# Designing a minibinder for a nuclear transport factor 2 family protein

An exposed β-sheet poses a mixed chemical problem. Its nonpolar side chains offer surface to bury, but any polar group covered along with them loses its water and needs a new partner. A 66-residue minibinder faced this problem on a nuclear transport factor 2 family protein from Ferrimonas. The structures were modeled rather than measured, so every effect on binding is a prediction.

Target sequence: MLFSIIAGQAKADIVPEQVEAPSKQIPDAIQLANEYLAALTARDYGKLSRFYSRETKFVDRTAKKTLTGGSDILTFLRRIHVYTLDYSFEVDHAFHSGSLVVYIGTYKYKSRGDLFGKPGQNIELQIPGVTTIEVDLNDREIKTHTDLLDYDTMRDQLAAQ

Starting binder: KKETVEIEIDSKNDKSVAAALEIIAERFKKMGASTIKLRTPRRSKSFRDELKDKLKKMGIKLEFLD

Here is the predicted structure of the unmutated complex.
Amino acid sequence: MLFSIIAGQAKADIVPEQVEAPSKQIPDAIQLANEYLAALTARDYGKLSRFYSRETKFVDRTAKKTLTGGSDILTFLRRIHVYTLDYSFEVDHAFHSGSLVVYIGTYKYKSRGDLFGKPGQNIELQIPGVTTIEVDLNDREIKTHTDLLDYDTMRDQLAAQ
Amino acid sequence: KKETVEIEIDSKNDKSVAAALEIIAERFKKMGASTIKLRTPRRSKSFRDELKDKLKKMGIKLEFLD
């Protein structure tokens, strides 16, 4: 944790390139949320369990569903990924407001079709949407994971496969 | 305690920008904010008006920055 005083880095950031100034740092909240999302998309349930507490909430705002506690969240994640072949999240834009981190992007998903009404075939989905992660920087845990995903686009993709 | 909050959202997906803004507006309203100033790539007038109306219904004034 050294040295970035607002000096821009050479990356495609809107902040101008700085002479000899320190590189731009990723904010701590975004760094922690990035670590969590990497574990999530890797389906690394051991690492994920360390991010969750009994109070953590996992929210699907489109479906109006909430899971509370790491045990229930992990049981759910294991179930929905039982047929998953590939799973990633392509981030278009990320920002934070205090301990709330916002990702705008696309979930890319390859799976057997059994859970999607397509038994006997593989499916591919690209689901645009928003994921927000409220972090606890002191305990390095997730308070709330919220998805607001474009399930209409997902439904249209499924119908065309 | 912030009355006005400035954010930047750089995404091509209008639905996702609207979704992100909805979540952020809820958070900022709980914190006492009344105005969000948004820097984002150029959008149609109808999209900007729709967003302004949506946030107005939530009690938040949305202003677009050039």
């Amino acid at each position: 944790m050294l040295f970035s005083i607002i000096a821009g880095q050479a990356k495609a950031d809107i902040v101008p390139e700085q002479v000899e100034a320190p590189s731009k740092q990723i904010p701590d909240a975004i760094q922690l949320a990035n670590e969590y999302l990497a574990a999530l998309t890797a389906r690394d349930y051991g690492k994920l369990s360390r991010f969750y507490s009994r109070e953590t909430k996992f929210v699907d705002r489109t479906a109006k569903k909430t899971l509370t506690g790491g045990s229930d969240i992990l049981t759910f994640l294991r179930r929905i990924h039982v047929y998953t072949l590939d799973y990633s999240f392509e981030v278009d834009h990320a920002f934070h407001s205090g301990s709330l981190v916002v990702y705008i992007g696309t979930y890319k998903y390859k799976s057997r079709g059994d859970l999607f009404g397509k038994p006997g075939q593989n499916i591919e989905l690209q689901i645009p949407g928003v994921t927000t992660i409220e972090v606890d920087l002191n305990d390095r845990e997730i308070k709330t994971h919220t998805d607001l995903l474009d399930y209409d686009t997902m439904r249209d993709q499924l119908a065309a496969q | 305690k912030k009355e006005t909050v400035e954010i930047e959202i750089d995404s091509k997906n209008d639905k996702s920008v609207a979704a992100a803004l909805e979540i952020i507006a809820e958070r900022f309203k709980k914190m006492g904010a009344s105005t969000i100033k948004l820097r984002t790539p150029r959008r149609s007038k109808s999209f900007r008006d729709e967003l302004k109306d949506k946030l107005k219904k939530m009690g938040i004034k949305l202003e677009f920055l050039d």

At the start, the binder's first strand lay beside target H93 and F95. Its first helix crossed the target's sheet, covering L100, V102, I104, V130, T132 and L148, and formed salt bridges to target R61, E134 and D150. Each design was made from, and compared with, the best one so far, called the reference. Below, residues belong to the binder unless assigned to the target.

## The helix against the sheet

The first design combined I23→V with R42→G and ranked higher, becoming the reference. Valine, one carbon smaller, retained isoleucine's contacts with target T132 and L148. Loop position 42 had no stable contact in either form, and I9 lost touch with target H93. These changes did not explain the gain or show which edit produced it.

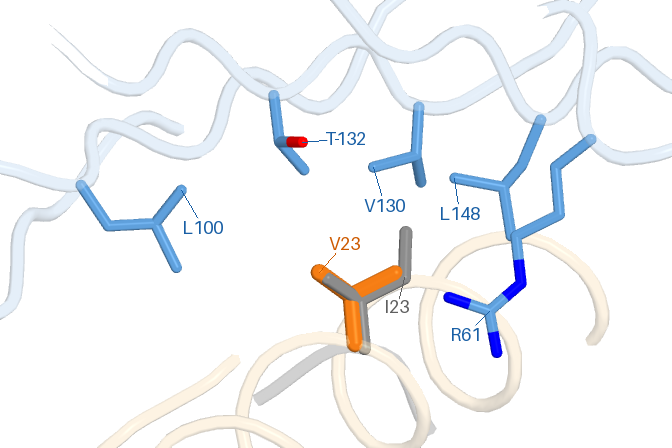
I23→V near target T132 and L148, with the old side chain in gray, the new one in orange and target residues in blue. In every panel, a dashed line is a polar contact in that particular model; the discussion ignores those that don't recur across predictions.

With S16→I and R27→K, the design ranked far lower, and the model could not place it reliably. S16 had only grazed the target around I104 and V130, so isoleucine may have lacked room. R27 had touched target L100, hydrogen-bonded to the backbone of target S97 and paired with target E134. Lysine preserves the charge but not arginine's broad hydrogen-bonding group. Either edit could have been responsible.

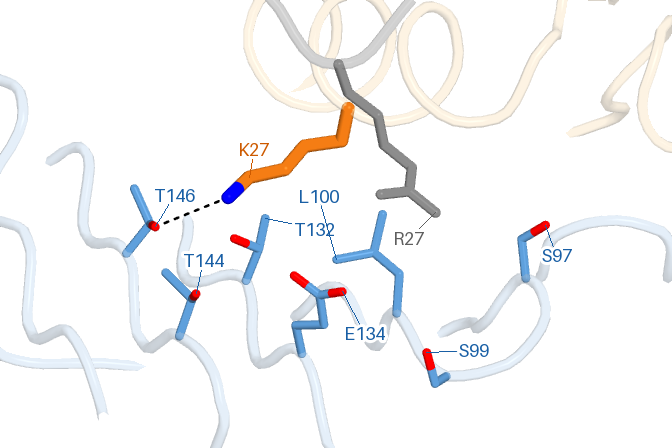
R27→K with target S97, L100 and E134.

E22→W with R27→Q made binding much less likely, by the model. Tryptophan gave up the salt bridge to target R61 and found no replacement. Glutamine still touched target L100 but lost arginine's bonds to target S97 and E134. The binder shifted, and a new backbone hydrogen bond from D10 to target H93 evidently did not compensate.

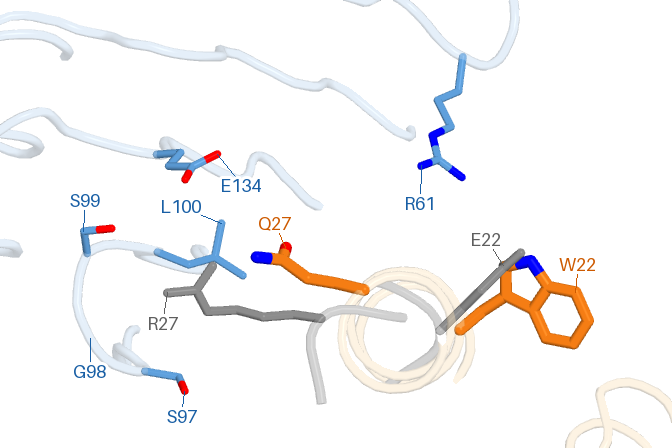
R27→Q and E22→W with target R61, S97, L100 and E134.

Pairing A19→M with R27→Q also ranked far lower. Alanine had rested on target V130 and L148, whereas methionine reached target L148, L149 and D150 in a displaced pose. Q27 lay against target L100 and T132 without arginine's polar bonds. The larger residue at 19 may have pushed the helix aside, although neither edit was tested alone.

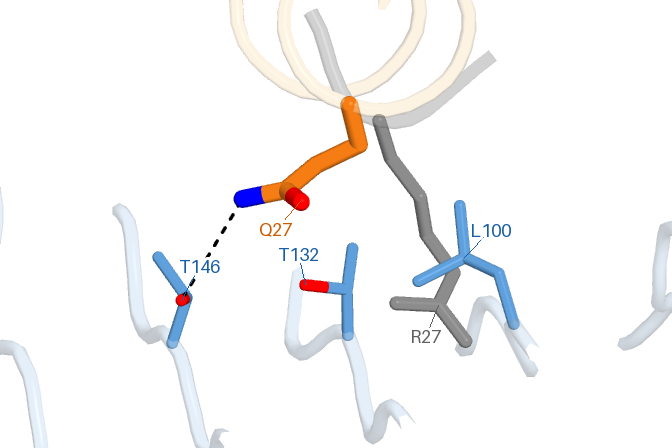
R27→Q near target L100 and T132, with the old binder laid onto the new pose.

## The strand and the charged flank

I7→V left the ranking about the same. Valine touched target F95, where isoleucine had made no lasting contact. Both are β-branched residues suited to strands, and the added contact brought no clear benefit, so the reference stayed.

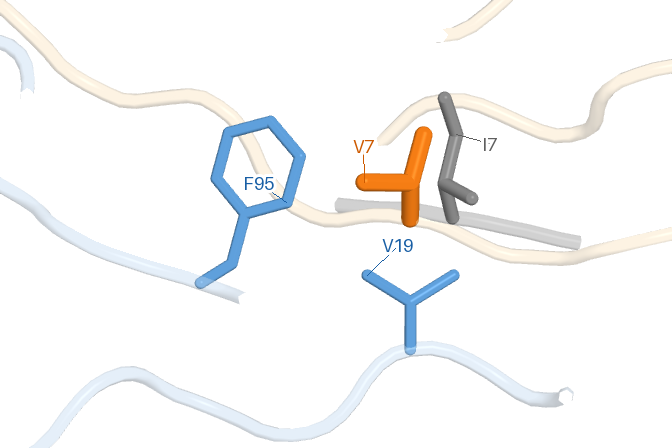
I7→V with target V19 and F95.

A design carrying E8→T, S11→K, E22→R and F28→Y fell far below the reference. T8 made a backbone hydrogen bond to target H93, which E8 had only brushed. Position 11 moved from target I104 to D92, and Y28 nearly lost phenylalanine's contact with target S97. In the shifted pose, I9 also left target F95. The clearest chemical liability was R22, which replaced attraction to target R61 with repulsion.

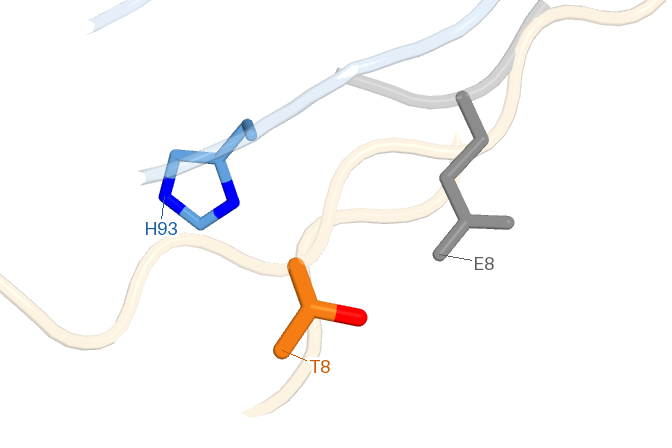
E8→T beside target H93, with the old binder laid onto the new pose.

The combination of D10→E, A20→I, I24→Y and E26→Q ranked far lower and yielded no dependable pose. D10 had touched target H93, A20 had faced target I104 and V130, and I24 had met target F95. Enlarging two residues on the helix's contact face plausibly crowded the sheet, while Q26 removed a charge that had paired with target R61.

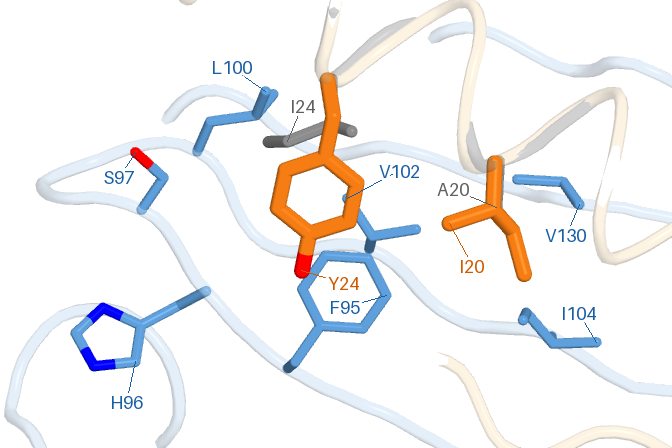
I24→Y and A20→I near target F95, I104 and V130, with the variant laid onto the earlier design's pose.

On its own, E22→K left the design much less likely to bind, by the model. No trustworthy pose emerged. The edit turned the acidic partner of target R61 into a like charge, and together with the earlier arginine it suggested that this flank resisted positive side chains.

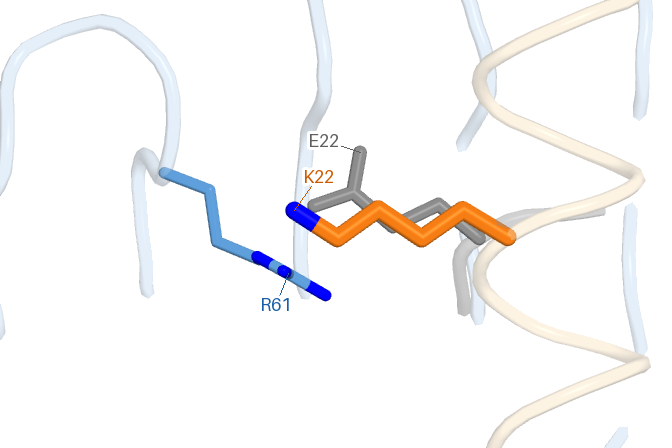
E22→K with target R61.

## The periphery and the helix's far end

The design with K45→E ranked higher and became the reference. Neither residue at this second-helix position made steady contact with the target. Elsewhere, I7 and A20 gained contact with target F95 and R27 added a hydrogen bond to target S97, while A19 left target V130 and F28 left target S97. The benefit was presumably indirect, perhaps through overall charge or the binder's fold.

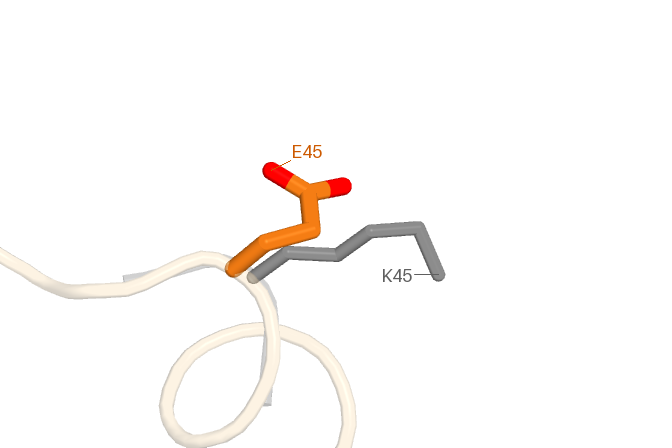
K45→E, with no target residue close enough to be drawn.

R27→E together with M31→H ranked far lower. Glutamate kept the contact with target L100 but lost the hydrogen bonds to target S97 and put a negative charge near target E134, a likely source of repulsion. Histidine lost methionine's faint contact with target S97, and A20 parted from target F95.

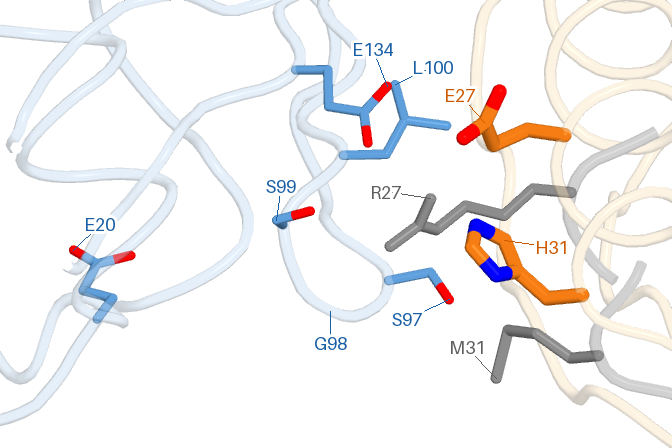
R27→E and M31→H with target S97, L100 and E134.

The edits K2→G, I24→S, R27→Q and K29→H produced a design more likely to bind, by the model, and all were carried into the new reference. Positions 2 and 29 remained off the interface, and S24 still touched target F95. In a shifted pose, Q27 lay against target L100 and hydrogen-bonded to target T132, while F28 and M31 also closed onto target L100. The salt bridges from positions 22 and 27 disappeared, as did V23's contact with target L148.

Glutamine at 27 had already appeared in two much lower-ranked designs, so its value seemed to depend on its surroundings. The smaller serine may have let the helix settle differently, but no design isolated that effect.

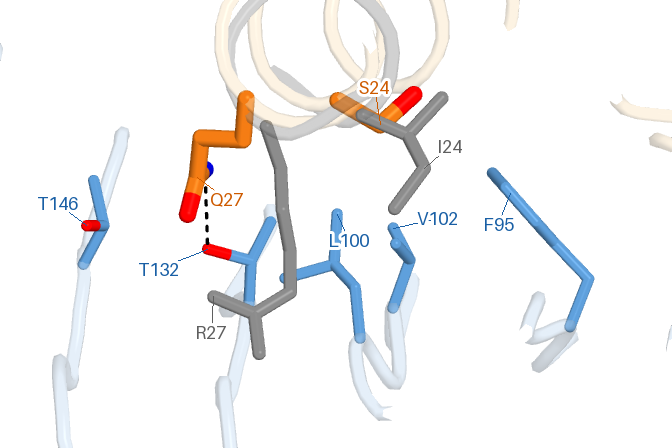
R27→Q and I24→S near target F95, L100 and T132, with the old binder laid onto the new pose.

## The strand edge and neighboring helix positions

D10→P ranked lower. Proline still touched target H93, but D10's backbone hydrogen bond to that residue was gone. Proline lacks an amide hydrogen and restricts the backbone, either of which could explain the loss. The helix gained contacts with target V102, T132 and L148, while A20 left target F95.

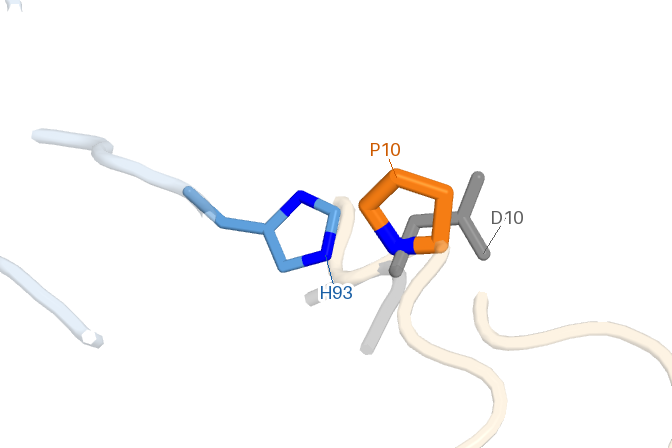
D10→P beside target H93.

By the model, E8→K, I9→V, V23→A and Q27→I together made binding far less likely. K8 preserved the backbone bond to target H93, and V9 touched target H93 as well as F95. A23 exchanged valine's contacts with target R61 and T132 for L148. Isoleucine at 27 met target L100 but could not hydrogen-bond to target T132. D10's backbone bond and M31's contact with target L100 also vanished, so the damage may have been spread across the interface.

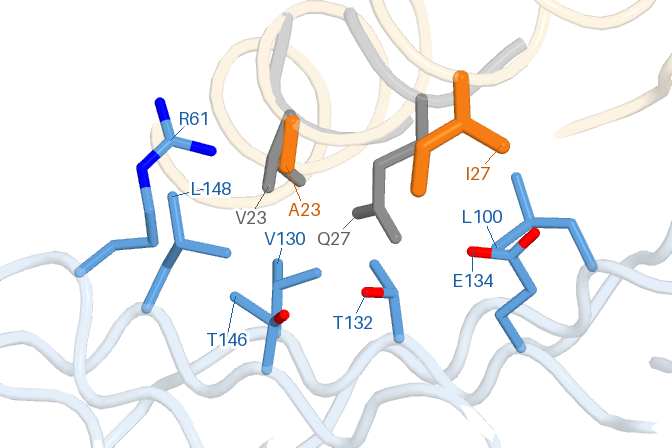
V23→A and Q27→I with target R61, L100, T132 and L148.

Applied to this reference, I7→V again made no appreciable difference to the ranking and was not kept. Both side chains touched target F95, suggesting that isoleucine's extra carbon mattered little.

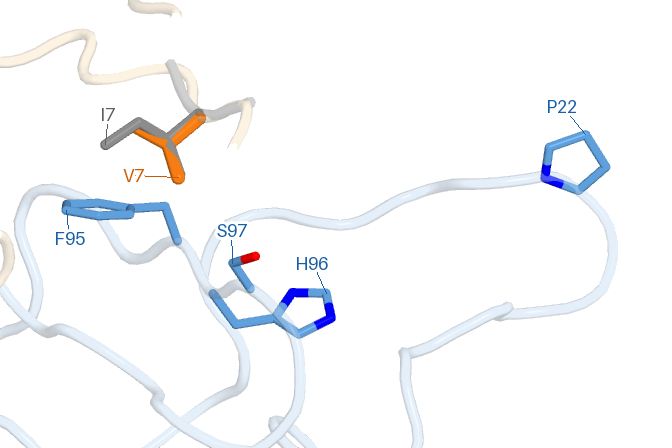
I7→V with target P22, F95 and S97.

The design with E3→F, V5→F, E8→D and Q27→F ranked much lower. Position 3 stayed away from the target, F5 only skimmed target S97 where valine had made firm contact, and D8 kept its backbone bond to target H93. F27 traded the hydrogen bond to target T132 for contact with target E134, a poor partner for a nonpolar ring. As the binder moved, D10 lost its backbone bond and both A20 and S24 left target F95.

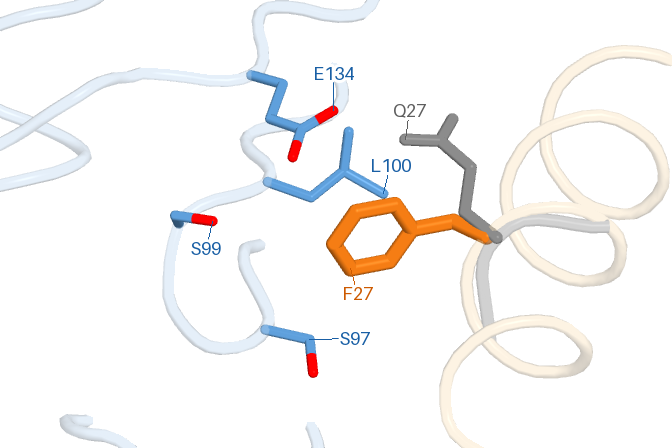
Q27→F near target L100 and E134, with the old binder laid onto the new pose.

E8→S, S11→G, E26→R and F28→Y dropped the design far down the ranking, with no reliable placement. E8 had bonded to target H93 through its backbone, which serine could in principle still do. Glycine, however, removed the hydroxyl of S11, which had been hydrogen-bonded to target D92. Arginine reversed the charge facing target R61, and tyrosine added a polar group to the ring contacting target S97 and L100. Their separate costs were unknown.

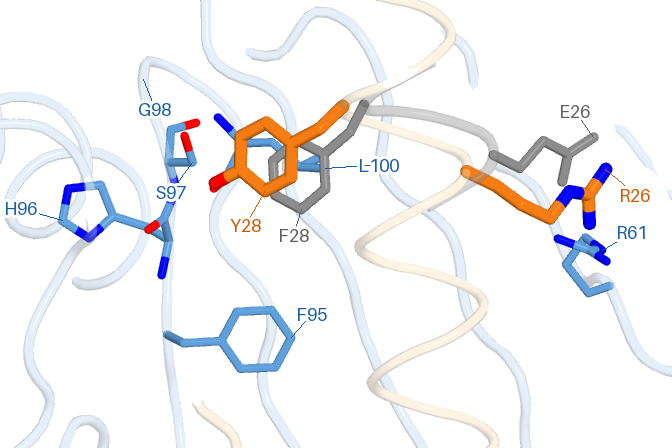
F28→Y and E26→R near target R61, S97 and L100, with the variant laid onto the earlier design's pose.

A design combining D10→P, S11→Q, Q27→D and F28→M was less likely to bind, by the model. D27 preserved the contact with target L100 and the hydrogen bond to target T132, and M28 still met target S97 and L100. P10 again lost the backbone bond to target H93, and Q11 touched target I104 instead of bonding to target D92. Proline alone had also lowered the rank, so it may have accounted for much of this result.

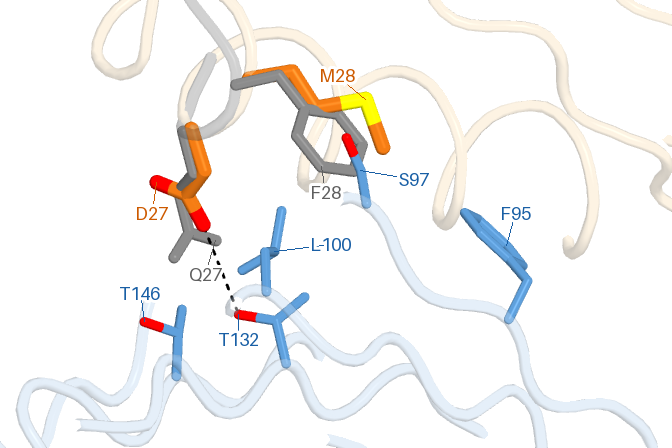
F28→M and Q27→D with target S97, L100 and T132.

## The two ends of the helix contact

The single edit A19→H ranked far lower. Alanine had only brushed target V130 and L148. Histidine pressed against target L148, while A20 lost target F95. As with the earlier methionine, a larger side chain here probably kept the helix from seating closely, despite making contact itself.

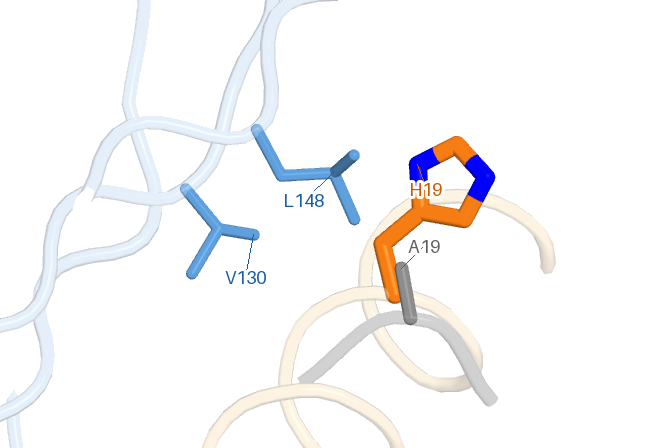
A19→H with target V130 and L148.

M31→S left the design far less likely to bind, by the model. Serine did not reach target L100 as methionine had. The pose shifted, F28 also left target L100, Q27 lost its hydrogen bond to target T132, and A20 left target F95. The long nonpolar side chain appeared to steady this whole end of the helix.

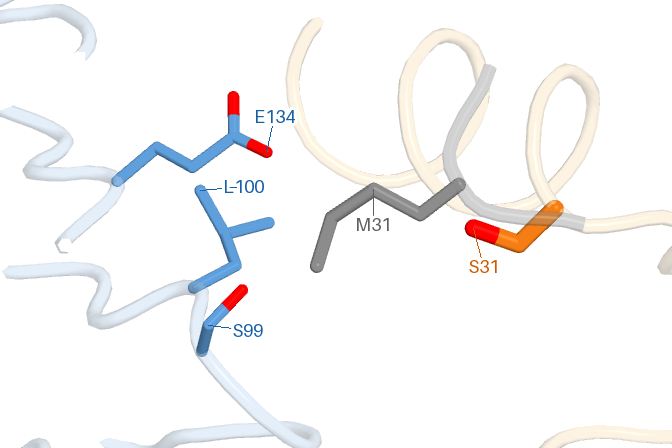
M31→S with target S99, L100 and E134.

## The interface as a whole

The best design carried K2→G, I23→V, I24→S, R27→Q, K29→H, R42→G and K45→E. It ranked far higher than the start, and its interface was predicted with confidence.

Final binder: KGETVEIEIDSKNDKSVAAALEVSAEQFHKMGASTIKLRTPGRSESFRDELKDKLKKMGIKLEFLD

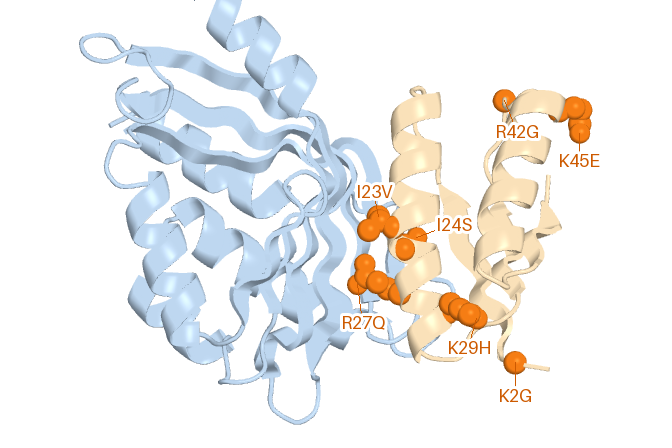
The final complex, with the target in pale blue, the binder in pale orange and side chains that differ from the start as orange spheres.

Along the strand, the predictions favored backbone hydrogen bonds from positions 8 and 10 to target H93, with serine at 11 bonding to target D92. Branched nonpolar residues at 7 and 9 covered target F95, and valine at 5 met target S97.

On the helix, they favored compact residues against the sheet: alanine at 19 and 20, valine at 23 and serine at 24. Target L100 was best covered by phenylalanine at 28, methionine at 31 and a glutamine at 27 that also bonded to target T132, although several of these preferences came only from combined edits. Glutamate at 26 supplied the salt bridge to target R61.

The predictions argued against positive charge at 22 or 26 near target R61, glutamate or purely nonpolar residues at 27, proline at 10, bulk at 19 and a short polar side chain at 31.